# A nanobody against an HK97 gp10 family phage protein

The surface that this nanobody covered on its target, an HK97 gp10 family phage protein, was largely helical, formed by two stretches far apart in the chain.

Target sequence: MADKALYVVGQKRFVQTMRKAGADMQELKEVNRRAADIAKPEAVARAPRGKTGRLAGSIRAGATQKAGIIRAGRKTVPYAGPINYGWPARNIRPRTFVNDAVASTESQWAKEYETFVKKTMNQIKGA

Starting nanobody: DVQLVESGGGLVQPGGSLRLSCAASESYISLFPIAWYRQGPGEQRELVAVIDFLGNPDYADSVKGRFTISRDNAKNMVYLLMSNLRPEDTAVYYCNRPIHGPWGQGTQVTVSS

In silico complex, binder last:
Amino acid sequence: MADKALYVVGQKRFVQTMRKAGADMQELKEVNRRAADIAKPEAVARAPRGKTGRLAGSIRAGATQKAGIIRAGRKTVPYAGPINYGWPARNIRPRTFVNDAVASTESQWAKEYETFVKKTMNQIKGA
Amino acid sequence: DVQLVESGGGLVQPGGSLRLSCAASESYISLFPIAWYRQGPGEQRELVAVIDFLGNPDYADSVKGRFTISRDNAKNMVYLLMSNLRPEDTAVYYCNRPIHGPWGQGTQVTVSS
Repeated sequence: MADKALYVVGQKRFVQTMRKAGADMQELKEVNRRAADIAKPEAVARAPRGKTGRLAGSIRAGATQKAGIIRAGRKTVPYAGPINYGWPARNIRPRTFVNDAVASTESQWAKEYETFVKKTMNQIKGA
Repeated sequence: DVQLVESGGGLVQPGGSLRLSCAASESYISLFPIAWYRQGPGEQRELVAVIDFLGNPDYADSVKGRFTISRDNAKNMVYLLMSNLRPEDTAVYYCNRPIHGPWGQGTQVTVSS
């Protein structure tokens, strides 16, 4: 099954910095999963519908330590490029509905990372 | 979604100083890099400075040594301190998250004697 992956949040620097600071990287992976779970229903709602609804039904959430991941379709090659930082390009058509879903749910999923950062910094401080 | 609002522009003489402010509507802005851009009359918008979520800055060559970007996450603010201003620094200045739309209204900086 071919998947399309999209990073929900996280610049390379954020992940590297949290690892260097001694953050719990398995907990960060769980935070990434929760962020993807927040964005997933909106991605489903925005997905182009065909007669079968196959694309919308194929949307799944997952995570790595680097990012939350939204997968769509069976034969879609993921665009995993640097969507998070540095470039103004917005012309990648096959991923627009997932990107829009991530953007529209940002205030919800960003809070998961805010909570994680506060917890991590308190743990370091308490040491 | 977070909103960013620019302020602090004005008229200033060459050699003068001015501090621009970028106010964010949400505390989670602290997780993101913030950049200042500027657009002079008839020119394309250009990157001036960027600060990452840890406070590490970077600058365009044209402003190195004269401009300082900083952030205060407790206040949800990003600042651009502009020193030794020159007429060519005249522009509308914008703050935004890199690779993000839409743009705000900006704040006008005019350097003229």

At the outset, the binder's CDR1 lay along target E106 to V117, CDR2 met target F14 and T17, and R97 of CDR3 formed a salt bridge with target E106. Numbering is sequential along each chain and follows no antibody scheme. All structures and binding outcomes were computed, and none was tested by experiment. Each mutant was made from the best design so far, called the parent sequence.

## 1. Y28L/G101Q

In simulations of the complex, Y28L/G101Q bound less favorably than the parent sequence. Y28 in CDR1 had hydrogen-bonded to target E106 and rested against E106, S107 and A110, while G101 in CDR3 had no lasting contact. The mutant could not be placed reliably. Losing the tyrosine's ring and hydroxyl was a plausible cause, though the substitutions were not separated.

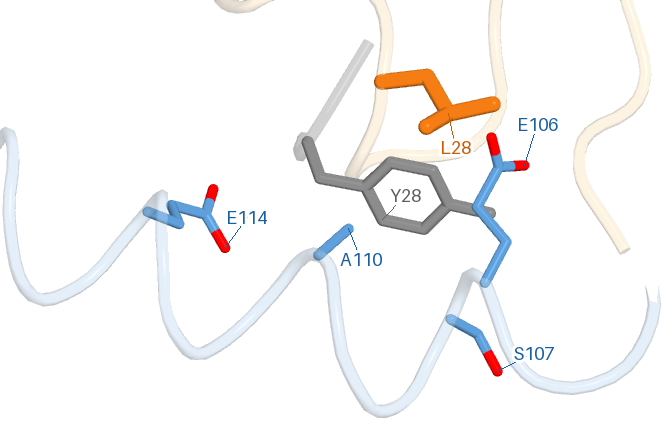
Y28L overlaid on the parent pose near target E106, S107, A110 and E114, with the old side chain gray, the new one orange and target residues blue. Here and below, any dashes link polar atoms that lie close in one sampled model; the text counts only contacts that most of the models share.

## 2. L31I/F53L

After L31I/F53L, predicted affinity was higher, and this mutant became the parent sequence. In CDR1, L31 had touched target Y113 and V117, whereas I31 met A110, Y113 and E114. In CDR2, L53 kept the phenylalanine's contacts with target F14 and T17 and added M18 and V117. The binder shifted, bringing its F32 against target Q11. Leucine may have fitted this nonpolar patch better than a flat ring, but neither substitution could be credited alone.

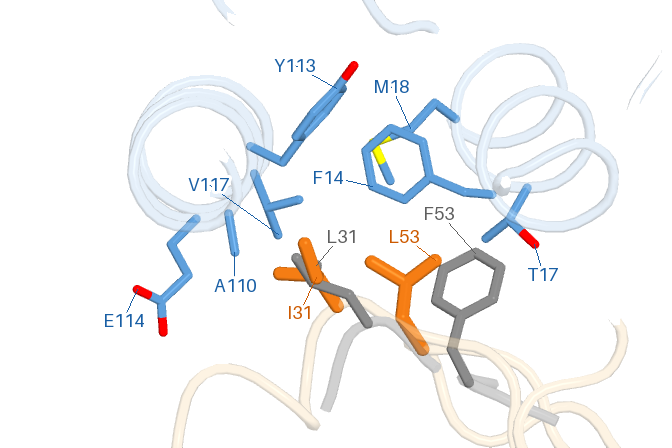
L31I/F53L with target F14, T17, M18, A110, Y113, E114 and V117.

## 3. I31L/L53T

The I31L/L53T mutant was expected to bind far less avidly than the parent sequence. It restored the original residue in CDR1 and put a short, polar side chain where binder L53 had met target F14, T17, M18 and V117. No dependable pose emerged. Since leucine at 31 had been tolerated before, threonine was the likelier cause.

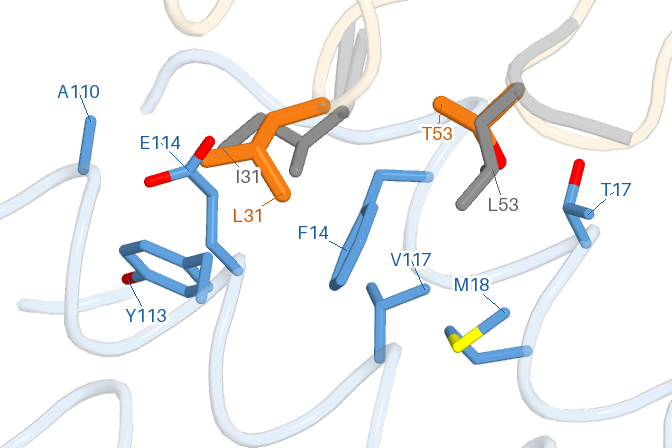
I31L/L53T overlaid on the parent pose near target F14, T17, M18, A110, Y113, E114 and V117.

## 4. P98L/I99F

The computed effect of P98L/I99F on binding was strongly negative. In the parent's CDR3, P98 had grazed target Y85 and I99 had leaned on target G10. The mutant's position was uncertain. Added bulk or loss of proline's backbone constraint might have disturbed the loop.

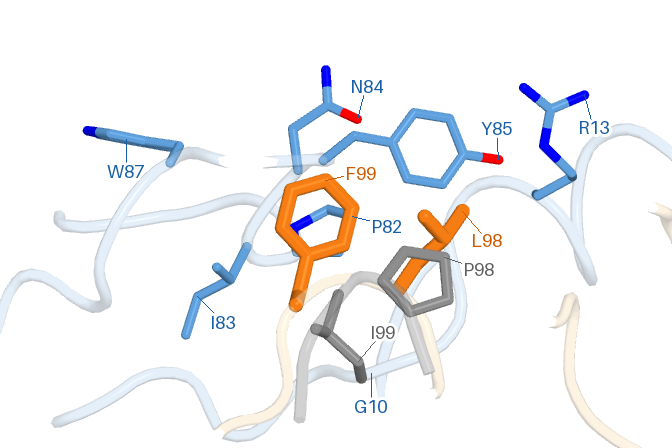
P98L/I99F overlaid on the parent pose near target G10, R13, P82 to Y85 and W87.

## 5. L53G

Against the target, the L53G form performed far worse than the parent sequence in the model. Glycine removed the CDR2 side chain that had joined target F14, T17 and M18 to V117, and no convincing complex was found. This single substitution suggested that the nonpolar patch needed filling.

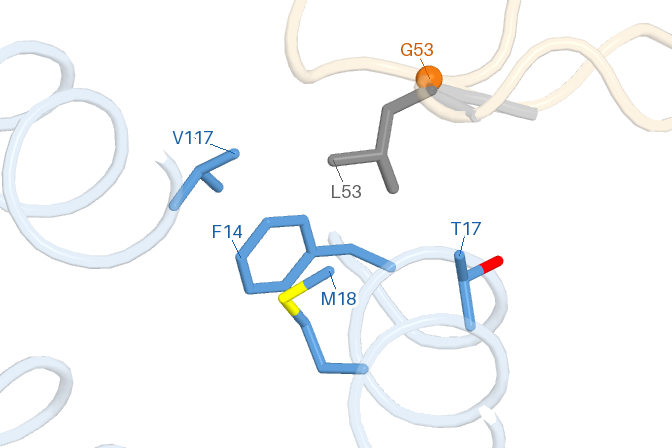
L53G overlaid on the parent pose near target F14, T17, M18 and V117.

## 6. P33A

In simulations, P33A bound far more favorably than the parent sequence and was carried forward. Both proline and alanine at this CDR1 position lay against target R13, so that contact did not explain the gain. The binder shifted, however, and its I31 now also reached target F14 and made a backbone hydrogen bond to Q11. Removing the proline ring may have let the loop settle more comfortably.

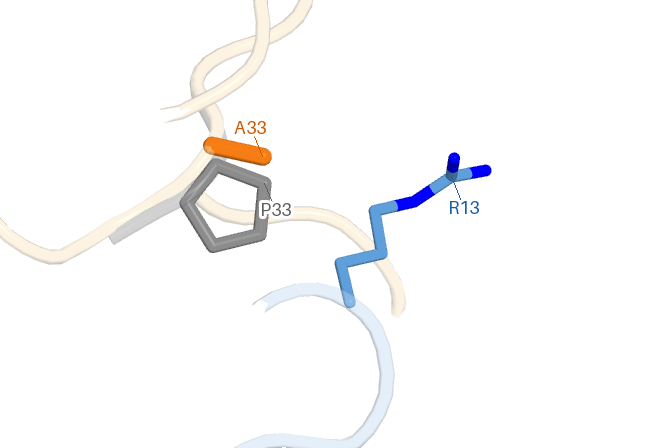
P33A with target R13.

## 7. I31V

After I31V, modelled affinity was lower. Valine kept the CDR1 contacts with target F14, Y113 and E114, but lost A110 and the backbone hydrogen bond to Q11. Both side chains are nonpolar and β-branched, so isoleucine's extra carbon apparently supplied useful reach.

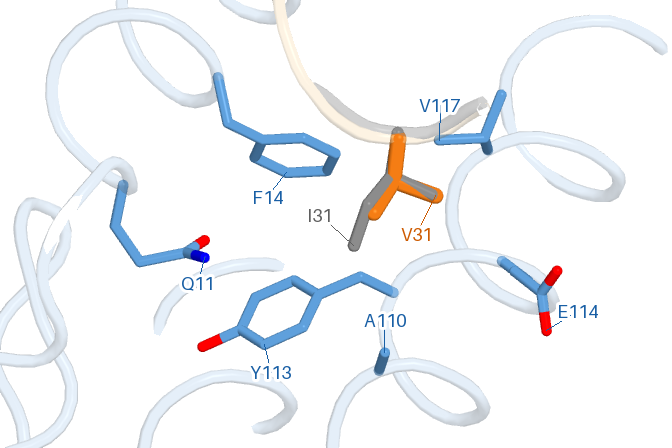
I31V with target Q11, F14, A110, Y113, E114 and V117.

## 8. D52T

The D52T mutant was predicted to bind much less avidly than the parent sequence. D52 in CDR2 had rested on target T17, and with threonine the binder had no well-defined placement. That modest contact hardly explained so large a loss; aspartate may also have supported the loop's shape.

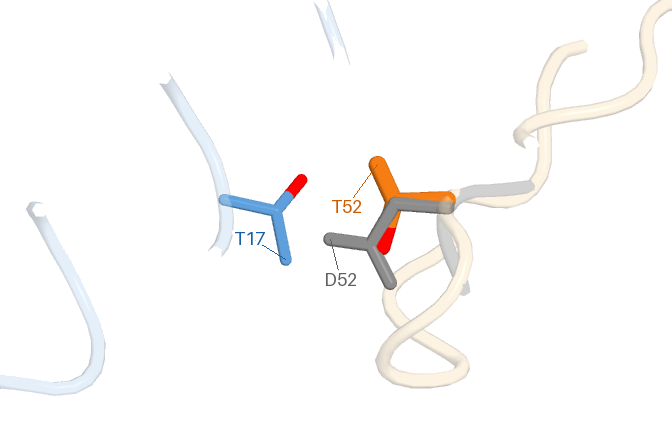
D52T overlaid on the parent pose near target T17.

## 9. D52R

For D52R, the computed outcome was strongly negative for binding. Arginine gave up the contact with target T17 and found no steady partner. The pose moved, breaking the backbone hydrogen bond from binder V2 to target E106 and separating binder I31 and F32 from target A110 and Q11, respectively. A long, positive side chain seemed to disrupt the fit well beyond CDR2.

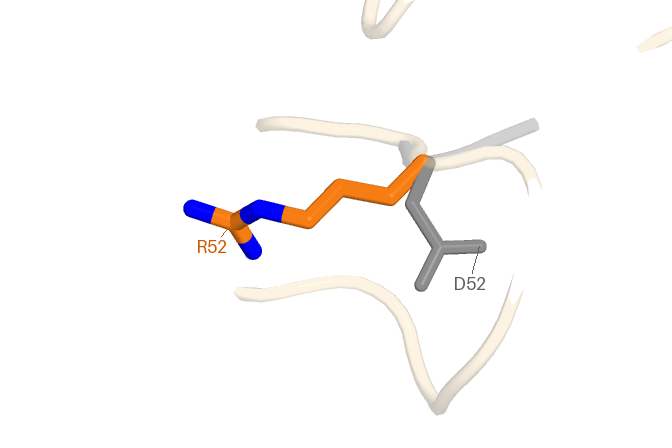
D52R with the parent overlaid on the new pose and no target residue close enough to draw.

## 10. S27H/L53G

The S27H/L53G form performed far worse than the parent sequence in prediction. S27 in CDR1 had only brushed target E114, whereas binder L53 had engaged target F14, T17, M18 and V117. The complex could not be modelled with confidence. L53G had already been damaging alone, so histidine's share remained unknown.

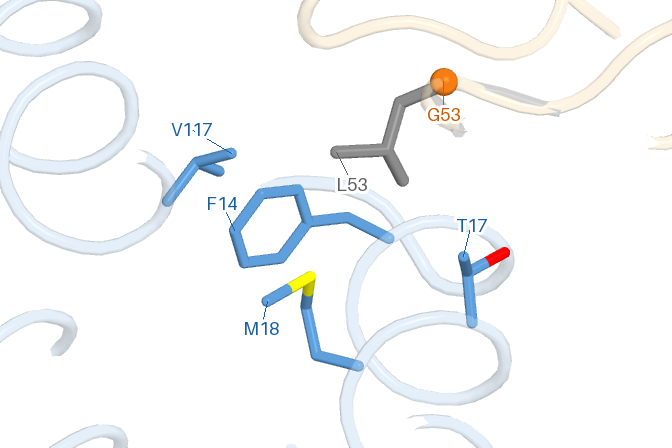
The L53G substitution overlaid on the parent pose near target F14, T17, M18 and V117.

## 11. S27D

In simulations, S27D bound far less favorably than the parent sequence. It introduced a carboxylate where serine had lightly touched target E114. Charge repulsion was one possibility and greater size another, but no trustworthy pose was available to distinguish them.

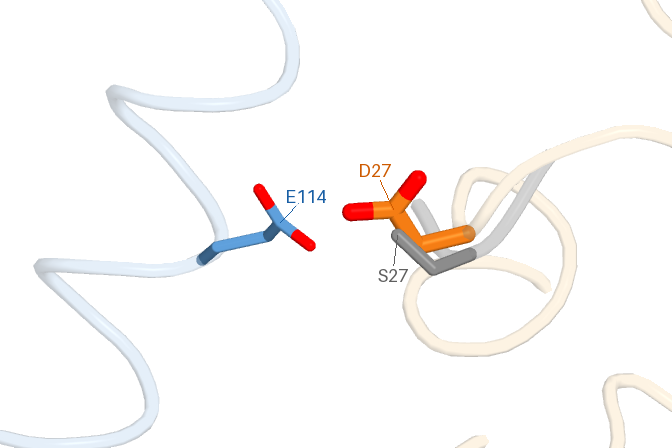
S27D overlaid on the parent pose near target E114.

## 12. S27Y

After S27Y, predicted affinity was much lower. A large, neutral ring replaced the serine beside target E114, and the binding geometry was again unresolved. Charge could not explain both this result and S27D, which suggested that CDR1 needed serine's small size or its influence on loop shape.

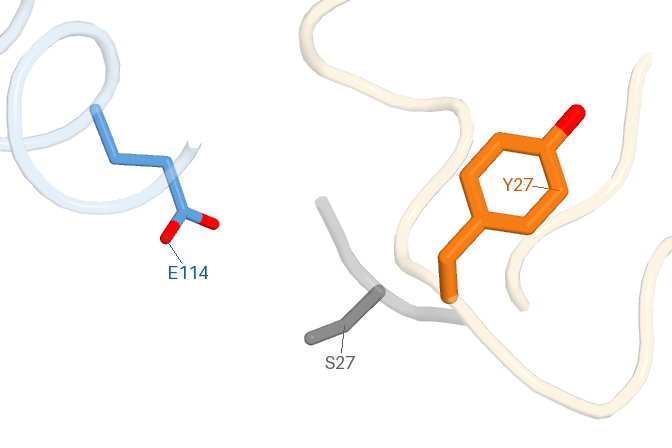
S27Y overlaid on the parent pose near target E114.

## 13. D52E

The D52E mutant was expected to bind far less avidly than the parent sequence. Glutamate left target T17 to form a salt bridge with R13, and binder S27 gained a hydrogen bond to target E114. However, binder V2, A33 and L53 lost their respective contacts with target E106, R13 and T17. Together with threonine and arginine, this result implied that position 52 depended on aspartate's particular geometry, and that negative charge was not enough.

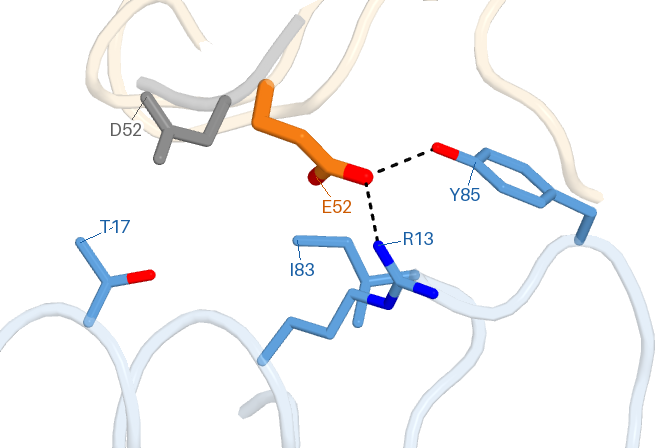
D52E with target R13, T17, I83 and Y85.

## 14. S30I/P98T

The computed effect of S30I/P98T on binding was negative. In CDR1, S30 had skimmed target E114, whereas I30 pressed against E114 and K118. In CDR3, threonine lost proline's contact with target R13. As the pose shifted, binder S27 gained a hydrogen bond to target E114, but binder V2, I31 and F32 lost target E106, F14 and Q11, respectively. The new contacts apparently did not repay these losses.

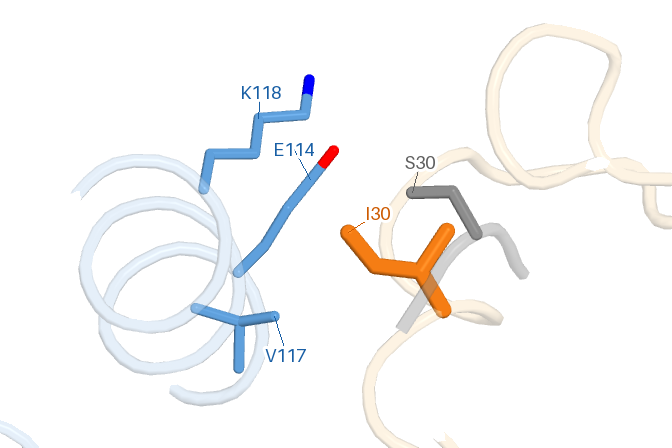
The S30I substitution with target E114, V117 and K118.

## 15. Y28T/P98W

In the model, the Y28T/P98W form fared far worse than the parent sequence. Binder Y28 had hydrogen-bonded to target E106 and covered S107, A110 and E114, while binder P98 had met target R13. No reliable pose was obtained. Threonine was probably too short to replace tyrosine, and tryptophan may have crowded CDR3.

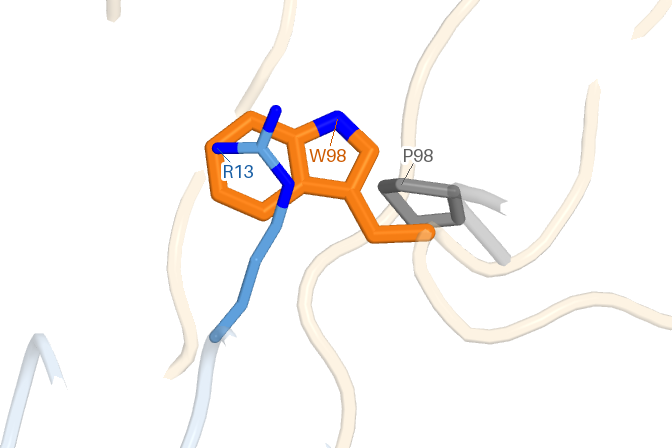
The P98W substitution overlaid on the parent pose near target R13.

## 16. F32L/P98L

In simulations, F32L/P98L bound far less favorably than the parent sequence. F32 in CDR1 had lain against target Q11, and P98 in CDR3 against target R13. The mutant's orientation was uncertain, and losing either the aromatic face or the rigid proline could have been responsible.

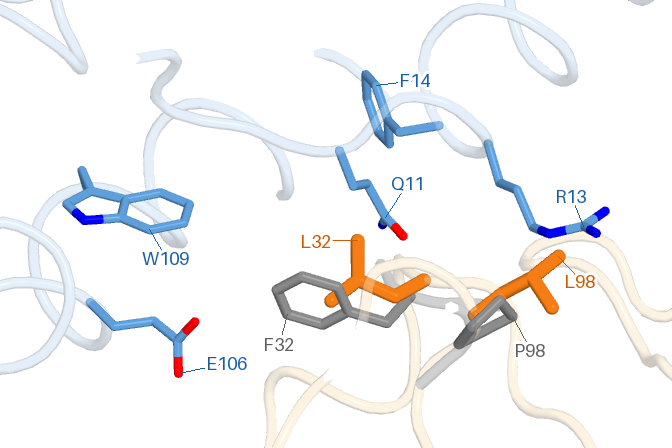
F32L/P98L overlaid on the parent pose near target Q11, R13, F14, E106 and W109.

## What the target favored

The best design carried L31I/P33A/F53L. It was predicted to bind far better than the starting nanobody, with moderate confidence in the interface.

Final sequence: DVQLVESGGGLVQPGGSLRLSCAASESYISIFAIAWYRQGPGEQRELVAVIDLLGNPDYADSVKGRFTISRDNAKNMVYLLMSNLRPEDTAVYYCNRPIHGPWGQGTQVTVSS

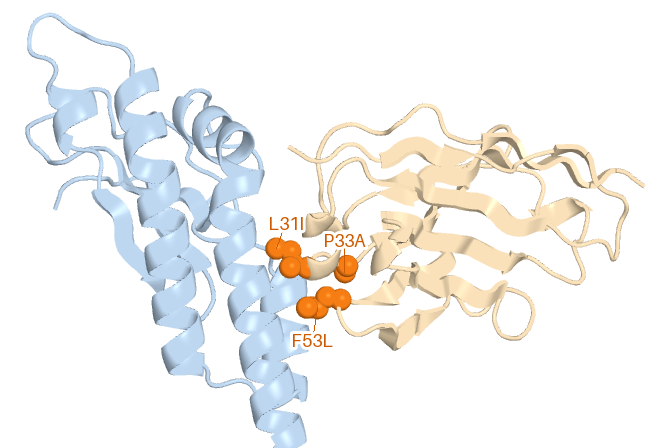
The final complex, with the target pale blue, the binder pale orange and the side chains that differ from the start as orange spheres.

The predictions favored branched aliphatic side chains at the center: binder I31 against target F14, A110, Y113 and E114, and binder L53 against target F14, T17, M18 and V117. Binder L54 extended this cover to target M121. Alanine was strongly preferred to proline at binder position 33. Target E106 was held by the binder's Y28 hydrogen bond, V2 backbone and R97 salt bridge, despite the like charge of binder D1 nearby.

The predictions also favored keeping the binder's small S27 and short, acidic D52. Its aromatic Y28 and F32 and rigid P98 seemed worth retaining, though they were changed only in double mutants. The binder changes to avoid were shortening the side chains at 31 or 53, enlarging the one at 27, and gaining a peripheral contact, even a salt bridge, at the expense of the central fit.